# Nanobody variants against aspartate 1-decarboxylase

A glutamate on a β-strand marks this site on bacterial aspartate 1-decarboxylase, with an isoleucine just before it and a glycine-alanine-proline loop just after. The binder is a 124-residue nanobody. All structures and binding outcomes here are predicted, and none is measured.

Target sequence: MQRTVMKSKIHRATVTRADLHYEGSCSIDPELMRAADIVVGEQLHIVNVTNGSRAITYAIEGAPGEIALNGAMAHIGETGDTVILITYAQYDDAELATHTPRVVQVDAANRQRVKASVH

Starting binder: QVQLQESGGGLVQAGGSLRLSCTTSGFIFSFYGMSWFRQAPGEEREFVGAITATGSYADYADSVKGRFTISRDNAKNTFYLQMNSLKTEDTAVYYCAKGKRGYYYSDAATDYYWGQGTQVTVSS

Computed backbone of the complex, before any changes:
Amino acid sequence: MQRTVMKSKIHRATVTRADLHYEGSCSIDPELMRAADIVVGEQLHIVNVTNGSRAITYAIEGAPGEIALNGAMAHIGETGDTVILITYAQYDDAELATHTPRVVQVDAANRQRVKASVH
Amino acid sequence: QVQLQESGGGLVQAGGSLRLSCTTSGFIFSFYGMSWFRQAPGEEREFVGAITATGSYADYADSVKGRFTISRDNAKNTFYLQMNSLKTEDTAVYYCAKGKRGYYYSDAATDYYWGQGTQVTVSS
């Protein structure tokens, strides 16, 4: 049996742009994507802490420091909002026994703070 | 399969201009940032610049800032390098590159898919 479990999150990032004129997606700083084990095109859950909105989209490569809500995603938040970006994966019992979710903490400029370590 | 094909290289006099193109297939081009690198004889590959998936931002190596411009046309699956005010030190093979996990995720060639390259030669 496989369970859907949180793989990673980027915790309390700041939305830097909302733009209706692109295809629906979320642009993410590639350094944050790497730290959170997010690949391009991966399903992404967005929780807007500021306004309570939630949506599902996919990740694309953004600029340094960028968290952008593109296309229809521009309806769920605006520049300055605080969001949580969450990914999930399927794990069997053996994989879950050693699973540690990745939590990426960021500052107000979306720079990674101290990265969680697995020893 | 990922395919990248550069074109537009050639011989040009110092102070001249060239425009390189990279045509792409085998992936959803609009999802990815793209990069240009170059390699002179006897040197390691050197970052030239990169552009975001939407084209909203481009970054450049200091040695080419103000002279080179990256753009993209997502409808044509193509991105470009406009090279102006060329110098003899710009002589190199120019490569387009797609990162396997992202266009900024690498200090090593093994983290990219590469085109075959196009030669740019700048004569004095």

Numbering is sequential along each chain and follows no antibody scheme. Mutations are always in the binder, and target residues are labeled as such.

That glutamate, target Glu61, initially hydrogen-bonds to the backbones of binder Gly33 (CDR1), Ala53 (CDR2) and Tyr103 (CDR3). Each trial is compared with the working design, meaning the best variant so far.

## Phe31→Leu + Tyr103→Pro

For Phe31→Leu + Tyr103→Pro, the predicted binding verdict is unfavorable. In the starting binder, Phe31 rests against target Val40, Gly41, Tyr58 and Ile60, and Tyr103 against target Pro30. The variant has no reliable placement. Leucine offers less surface and proline lacks a backbone NH, so either could be responsible.

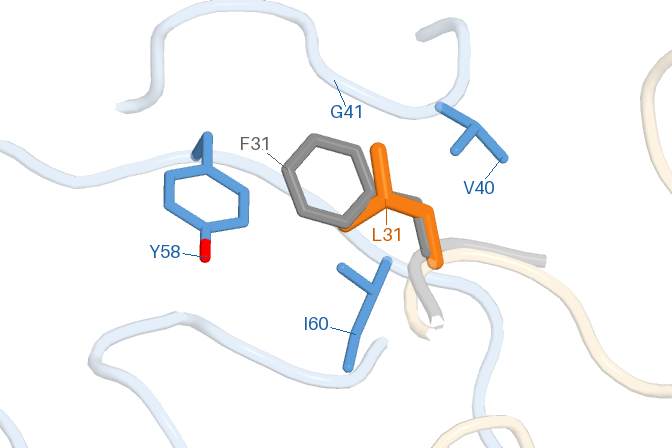
Phe31→Leu, with the old side chain gray, the new one orange, and target Val40, Gly41, Tyr58 and Ile60 blue. Only one of the repeated predictions is pictured each time, with dashes for its possible hydrogen bonds; the discussion ignores those that don't recur across predictions.

## Gly33→Ala + Tyr103→Gly

Gly33→Ala + Tyr103→Gly within the binding loops is predicted to favor binding. Both positions keep their backbone hydrogen bonds to target Glu61, and the new methyl of Ala33 adds packing against it. Gly103 gives up the contact with target Pro30, while Ser56 gains a hydrogen bond to target Arg17. Neither mutation can be credited alone, and both enter the working design.

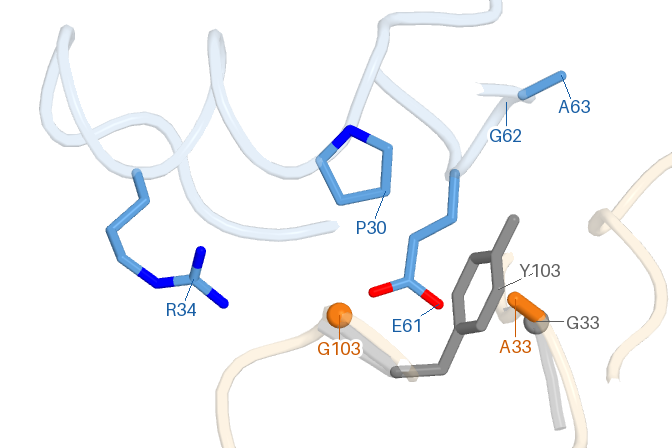
Tyr103→Gly and Gly33→Ala with target Pro30, Arg34, Glu61, Gly62 and Ala63.

## Phe31→Val + Tyr57→Phe

Grafting Phe31→Val + Tyr57→Phe onto the working design greatly loosens its predicted grip. Beforehand, Phe31 combines its packing with a backbone hydrogen bond to target Glu61, and Tyr57 in CDR2 lies on target Ala63 and Pro64. Afterward, no convincing complex emerges. The β-branched valine may disturb the backbone, though the missing tyrosine hydroxyl could also matter.

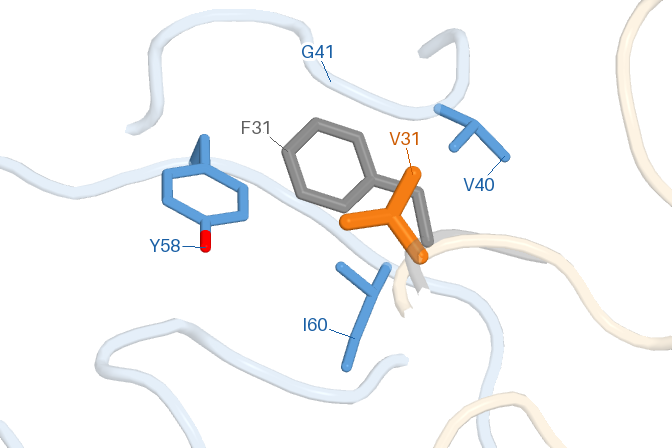
Phe31→Val with target Val40, Gly41, Tyr58 and Ile60.

## Phe31→Ile + Tyr57→Leu

This trial models Phe31→Ile + Tyr57→Leu, which appears to impair binding severely. Aliphatic side chains replace the rings that lay against target Ile60 and Pro64, and the binder's position becomes uncertain. Keeping both positions hydrophobic is apparently not enough.

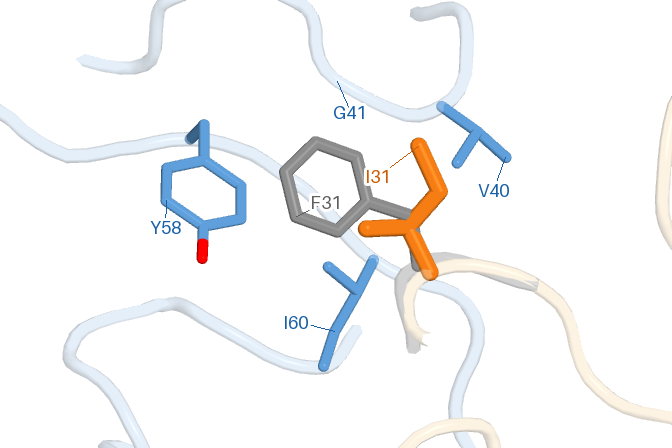
Phe31→Ile with target Val40, Gly41, Tyr58 and Ile60.

## Arg101→Tyr + Gly103→Tyr

In brief, Arg101→Tyr + Gly103→Tyr seems to hurt predicted binding. In the working design, Arg101 forms a salt bridge with target Asp37, which a neutral tyrosine cannot reproduce. Position 103, bonded through its backbone to target Glu61, regains its original bulk. With no dependable model of the variant, the two effects cannot be separated.

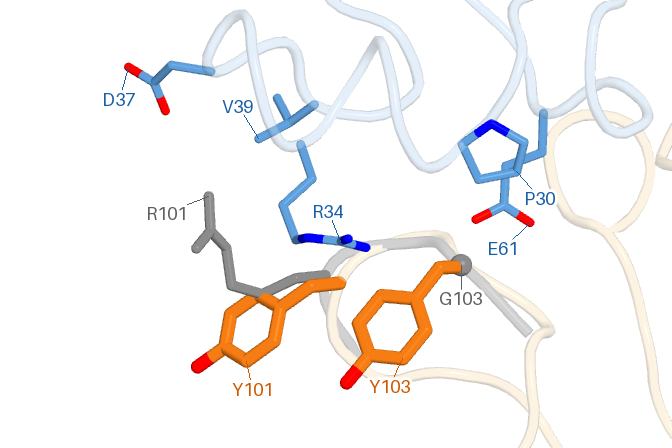
Arg101→Tyr and Gly103→Tyr with target Pro30, Arg34, Asp37, Val39 and Glu61.

## Tyr104→Arg

For Tyr104→Arg, the computed verdict is strongly unfavorable. Tyr104 in CDR3 sits against target Pro30, and this mutation alone leaves the binder without a clear docking position. Aromatic faces pair well with proline rings, so a flexible, charged arginine is probably a poor substitute.

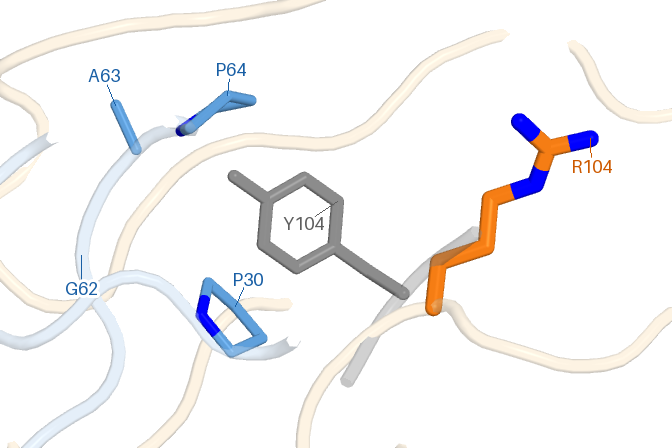
Tyr104→Arg with target Pro30, Gly62, Ala63 and Pro64.

## Tyr105→Val

Tyr105→Val within CDR3 is predicted to disfavor binding. The tyrosine only grazes target Pro64, and the valine brushes target Glu31 and Arg34 instead. Such faint contacts do not explain the loss. Tyr105 stays.

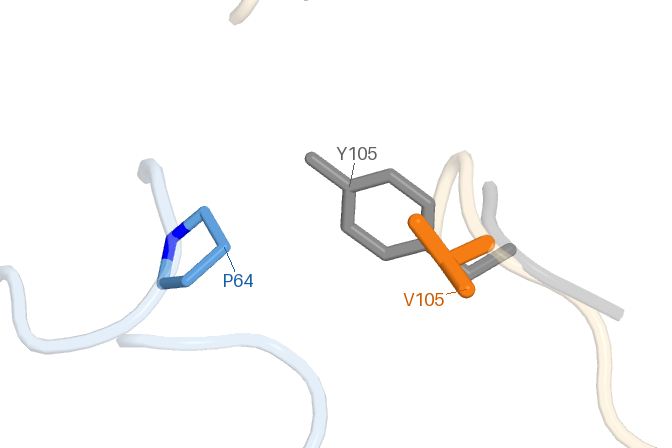
Tyr105→Val with target Pro64.

## Phe31→Leu + Ser56→Gly + Tyr57→Arg + Ala109→Gly

Adding Phe31→Leu + Ser56→Gly + Tyr57→Arg + Ala109→Gly to the working design sharply weakens its modeled hold. The mutations remove the packing rings at 31 and 57, along with the serine that bonds to target Arg17, while Ala109 has no lasting contact to lose. The variant cannot be placed with confidence, and several losses may be adding up.

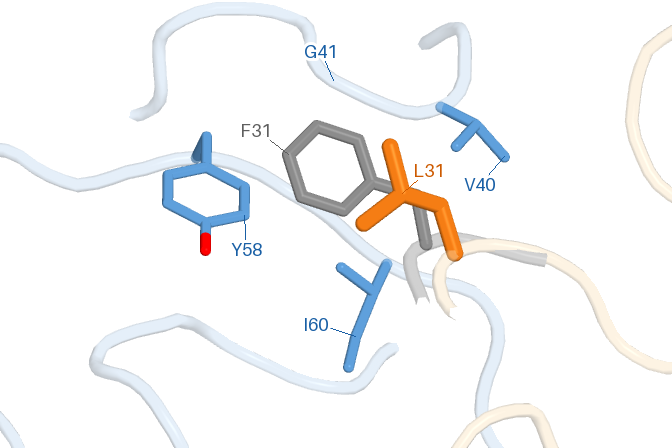
Phe31→Leu with target Val40, Gly41, Tyr58 and Ile60.

## Ser106→Arg + Ala109→Ser

Modeled here is Ser106→Arg + Ala109→Ser, and it appears to impair binding greatly. Neither original residue touches the target consistently, yet the variant yields no trustworthy complex. The contacts offer no explanation, although a change in CDR3 shape is possible.

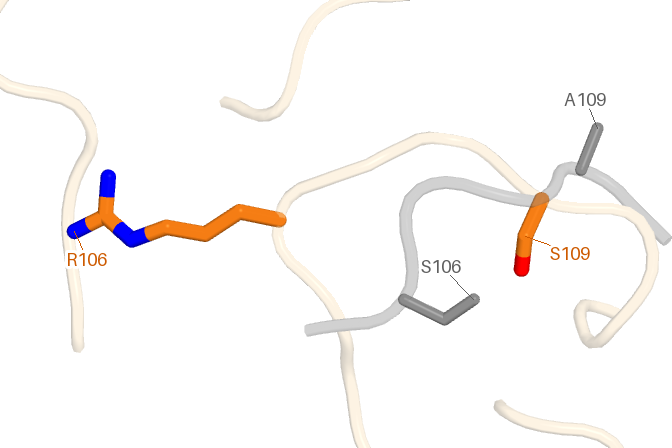
Ser106→Arg and Ala109→Ser laid onto the earlier design's pose, with no target residue close enough to draw.

## Ser30→Gly + Phe31→Gly + Ala33→Gly + Ser56→Thr

At a glance, Ser30→Gly + Phe31→Gly + Ala33→Gly + Ser56→Thr seems to help predicted binding. Positions 31 and 33 lose their side-chain packing but keep their backbone hydrogen bonds to target Glu61, and position 30 still skims target Ile60. Thr56 preserves the hydrogen bond to target Arg17 and, with its extra methyl, also packs against it.

The Phe31 ring is therefore dispensable in this combination, perhaps because a glycine-rich CDR1 fits its backbone to the target more easily. All four mutations are carried forward, with their separate contributions unknown.

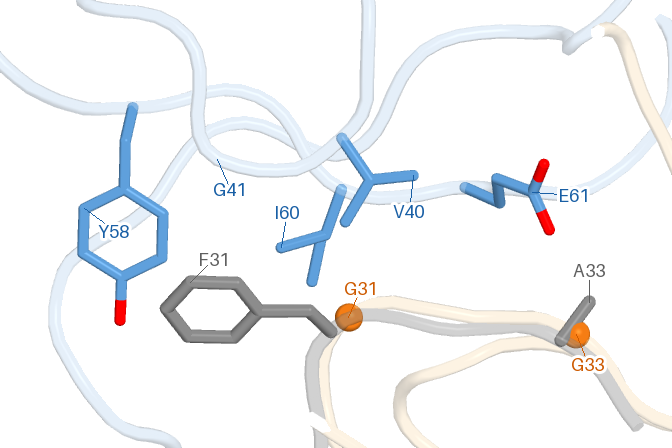
Phe31→Gly and Ala33→Gly with target Val40, Gly41, Tyr58, Ile60 and Glu61.

## Gly31→Tyr + Thr52→His

The predicted verdict on Gly31→Tyr + Thr52→His is strongly unfavorable. Gly31 bonds to the backbone of target Glu61 and Thr52 nestles against target Gly62 and Ala63, whereas the variant has no well-defined interface. Histidine may crowd that target loop. Bulk at 31 is a less obvious cause, since phenylalanine fits there in earlier designs.

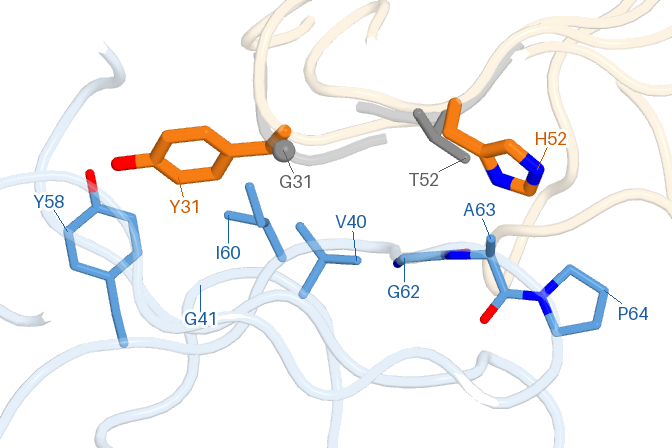
Thr52→His and Gly31→Tyr with target Val40, Tyr58, Ile60, Gly62 and Ala63.

## Gly30→Ile + Gly102→Gln

Gly30→Ile + Gly102→Gln, in CDR1 and CDR3, is predicted to disfavor binding heavily. Gly30 lightly touches target Ile60, and the Gly102 backbone hydrogen-bonds to target Arg34. No reliable arrangement survives the mutations. Either site may lack room for a large side chain or need glycine's backbone freedom.

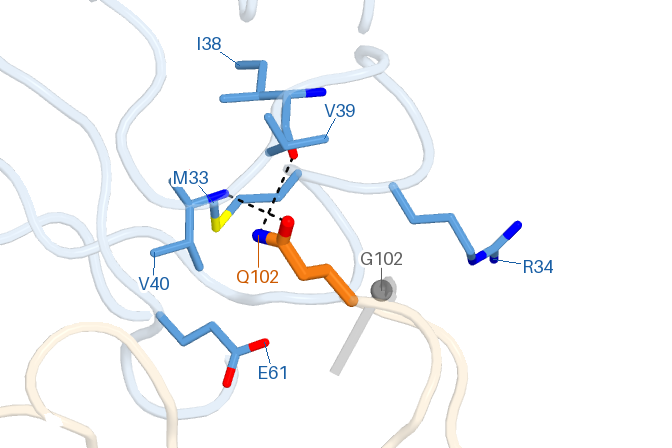
Gly102→Gln with target Met33, Arg34, Ile38, Val39, Val40 and Glu61.

## Thr52→Asp

Grafting Thr52→Asp onto the working design improves its predicted grip. Asp52 stays against target Gly62, loses the contact with target Ala63 and lies near the like charge of target Glu66, which would normally be a cost.

The gains appear elsewhere: Tyr57 packs against target Pro64, Tyr104 meets target Gly62, and Tyr105 hydrogen-bonds to target Asp29. The benefit may thus be indirect, through better seating of the tyrosines. Asp52 joins the working design.

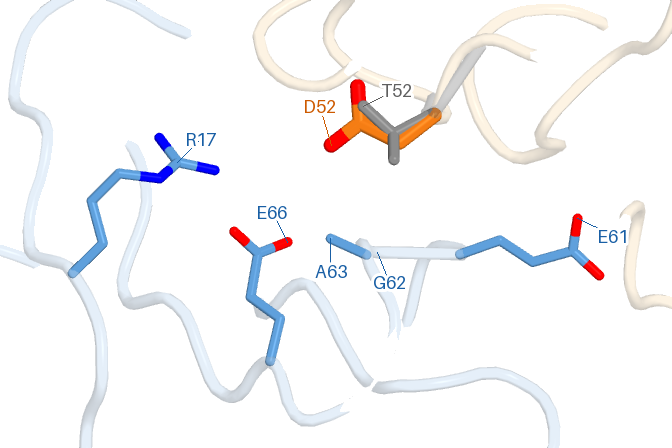
Thr52→Asp with target Arg17, Glu61, Gly62, Ala63 and Glu66.

## Gly30→Glu + Gly31→Glu + Gly33→Phe + Ala53→Ser

The modeled change is Gly30→Glu + Gly31→Glu + Gly33→Phe + Ala53→Ser, and it appears to impair binding badly. Gly31, Gly33 and Ala53 all make backbone hydrogen bonds to target Glu61, while the variant's contacts are unresolved. Added bulk and negative charge around a glutamate are both plausible causes.

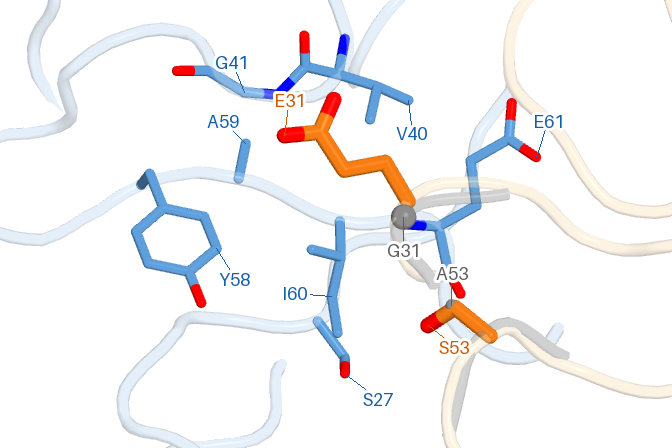
Gly31→Glu and Ala53→Ser laid onto the earlier design's pose, with target Ser27, Val40, Tyr58, Ile60 and Glu61.

## Gly31→Asn + Gly33→Phe

In short, Gly31→Asn + Gly33→Phe seems to hurt predicted binding greatly. The CDR1 glycines bonded to target Glu61 are replaced, now without added charge, and again no credible complex forms. Position 33 accommodates glycine or alanine, so a phenyl ring may be too large, though Asn31 could share the blame.

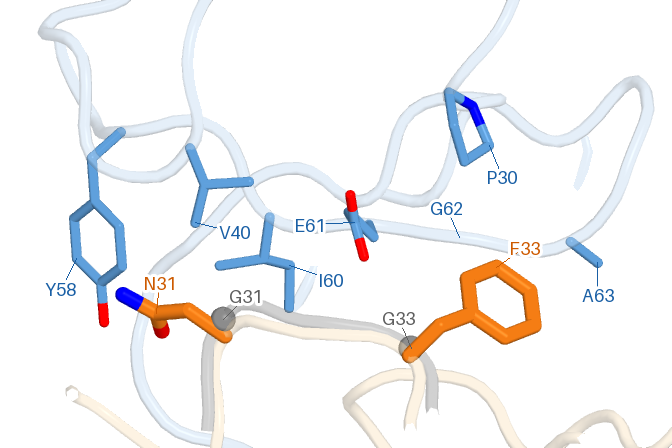
Gly31→Asn and Gly33→Phe with target Pro30, Val40, Ile60, Glu61 and Gly62.

## Gly103→Ser

For Gly103→Ser, the computed verdict is unfavorable. The backbone hydrogen bond to target Glu61 disappears, leaving only glancing contacts with target Pro30, Arg34 and Glu61. That lost bond is the likely cause. Size alone cannot explain its loss, because the original Tyr103 also makes it.

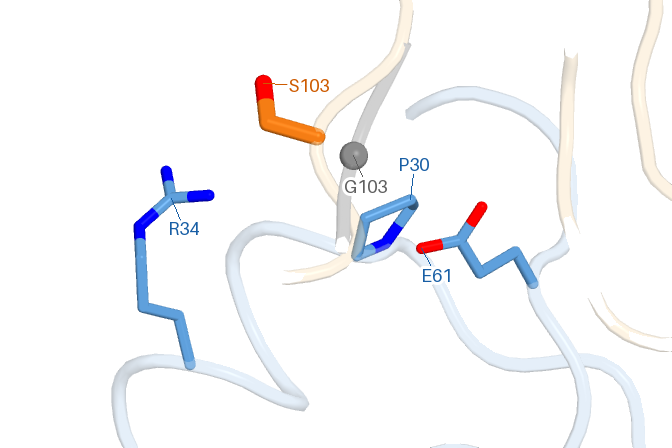
Gly103→Ser with target Pro30, Arg34 and Glu61.

## Tyr32→Pro + Gly102→Glu + Gly103→Asn + Tyr105→Leu

Within the binding loops, Tyr32→Pro + Gly102→Glu + Gly103→Asn + Tyr105→Leu is expected to disfavor binding strongly. In the working design, Tyr32 covers target Val40 and Glu61, Gly102 grazes target Arg34 and Glu61, and Gly103 bonds to that glutamate. Tyr105 bonds to target Asp29 while lying against target Pro30, Glu31 and Pro64. The variant cannot be positioned reliably, and the lost rings and lost glycines may both contribute.

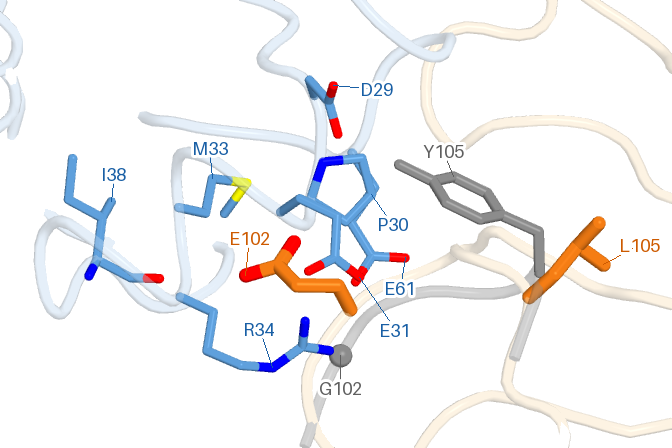
Tyr105→Leu and Gly102→Glu laid onto the earlier design's pose, with target Asp29, Pro30, Glu31, Arg34 and Glu61.

## Ser30→Gly + Phe31→Gly + Thr52→Asp + Ser56→Thr + Tyr103→Gly

The best design overall is the one completed by Thr52→Asp, and it differs from the start by these five mutations. Its predicted binding is far better than the starting binder's, with moderate confidence in the interface.

Final binder: QVQLQESGGGLVQAGGSLRLSCTTSGFIFGGYGMSWFRQAPGEEREFVGAIDATGTYADYADSVKGRFTISRDNAKNTFYLQMNSLKTEDTAVYYCAKGKRGGYYSDAATDYYWGQGTQVTVSS

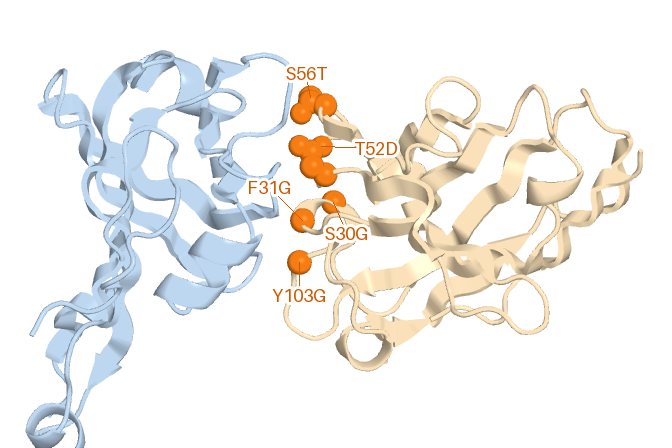
The final complex, with the target pale blue, the binder pale orange, and side chains that differ from the start as orange spheres.

## What the target wants from a binder

The predictions favor a binder that surrounds target Glu61 with backbone hydrogen bonds from small residues: Gly31, glycine or alanine at 33, Ala53 and Gly103. Around this center they favor tyrosines, with Tyr32 on target Val40, Tyr57 on target Ala63 and Pro64, and Tyr104 and Tyr105 on the helical target Pro30. Short polar side chains in CDR2 complete the interface. Thr54 meets target Tyr22, Thr56 engages target Arg17, and aspartate is preferred to threonine at 52 despite the acidic neighbor on the target.

The clearest mutations to avoid are Tyr104→Arg, Tyr105→Val and Gly103→Ser, each of which lowers predicted binding on its own. Combined mutations argue more tentatively against large side chains at 30, 33, 52 and 102, and against replacing Tyr57. At position 31, the predictions support only glycine or the original phenylalanine, although no substitution there is tested alone.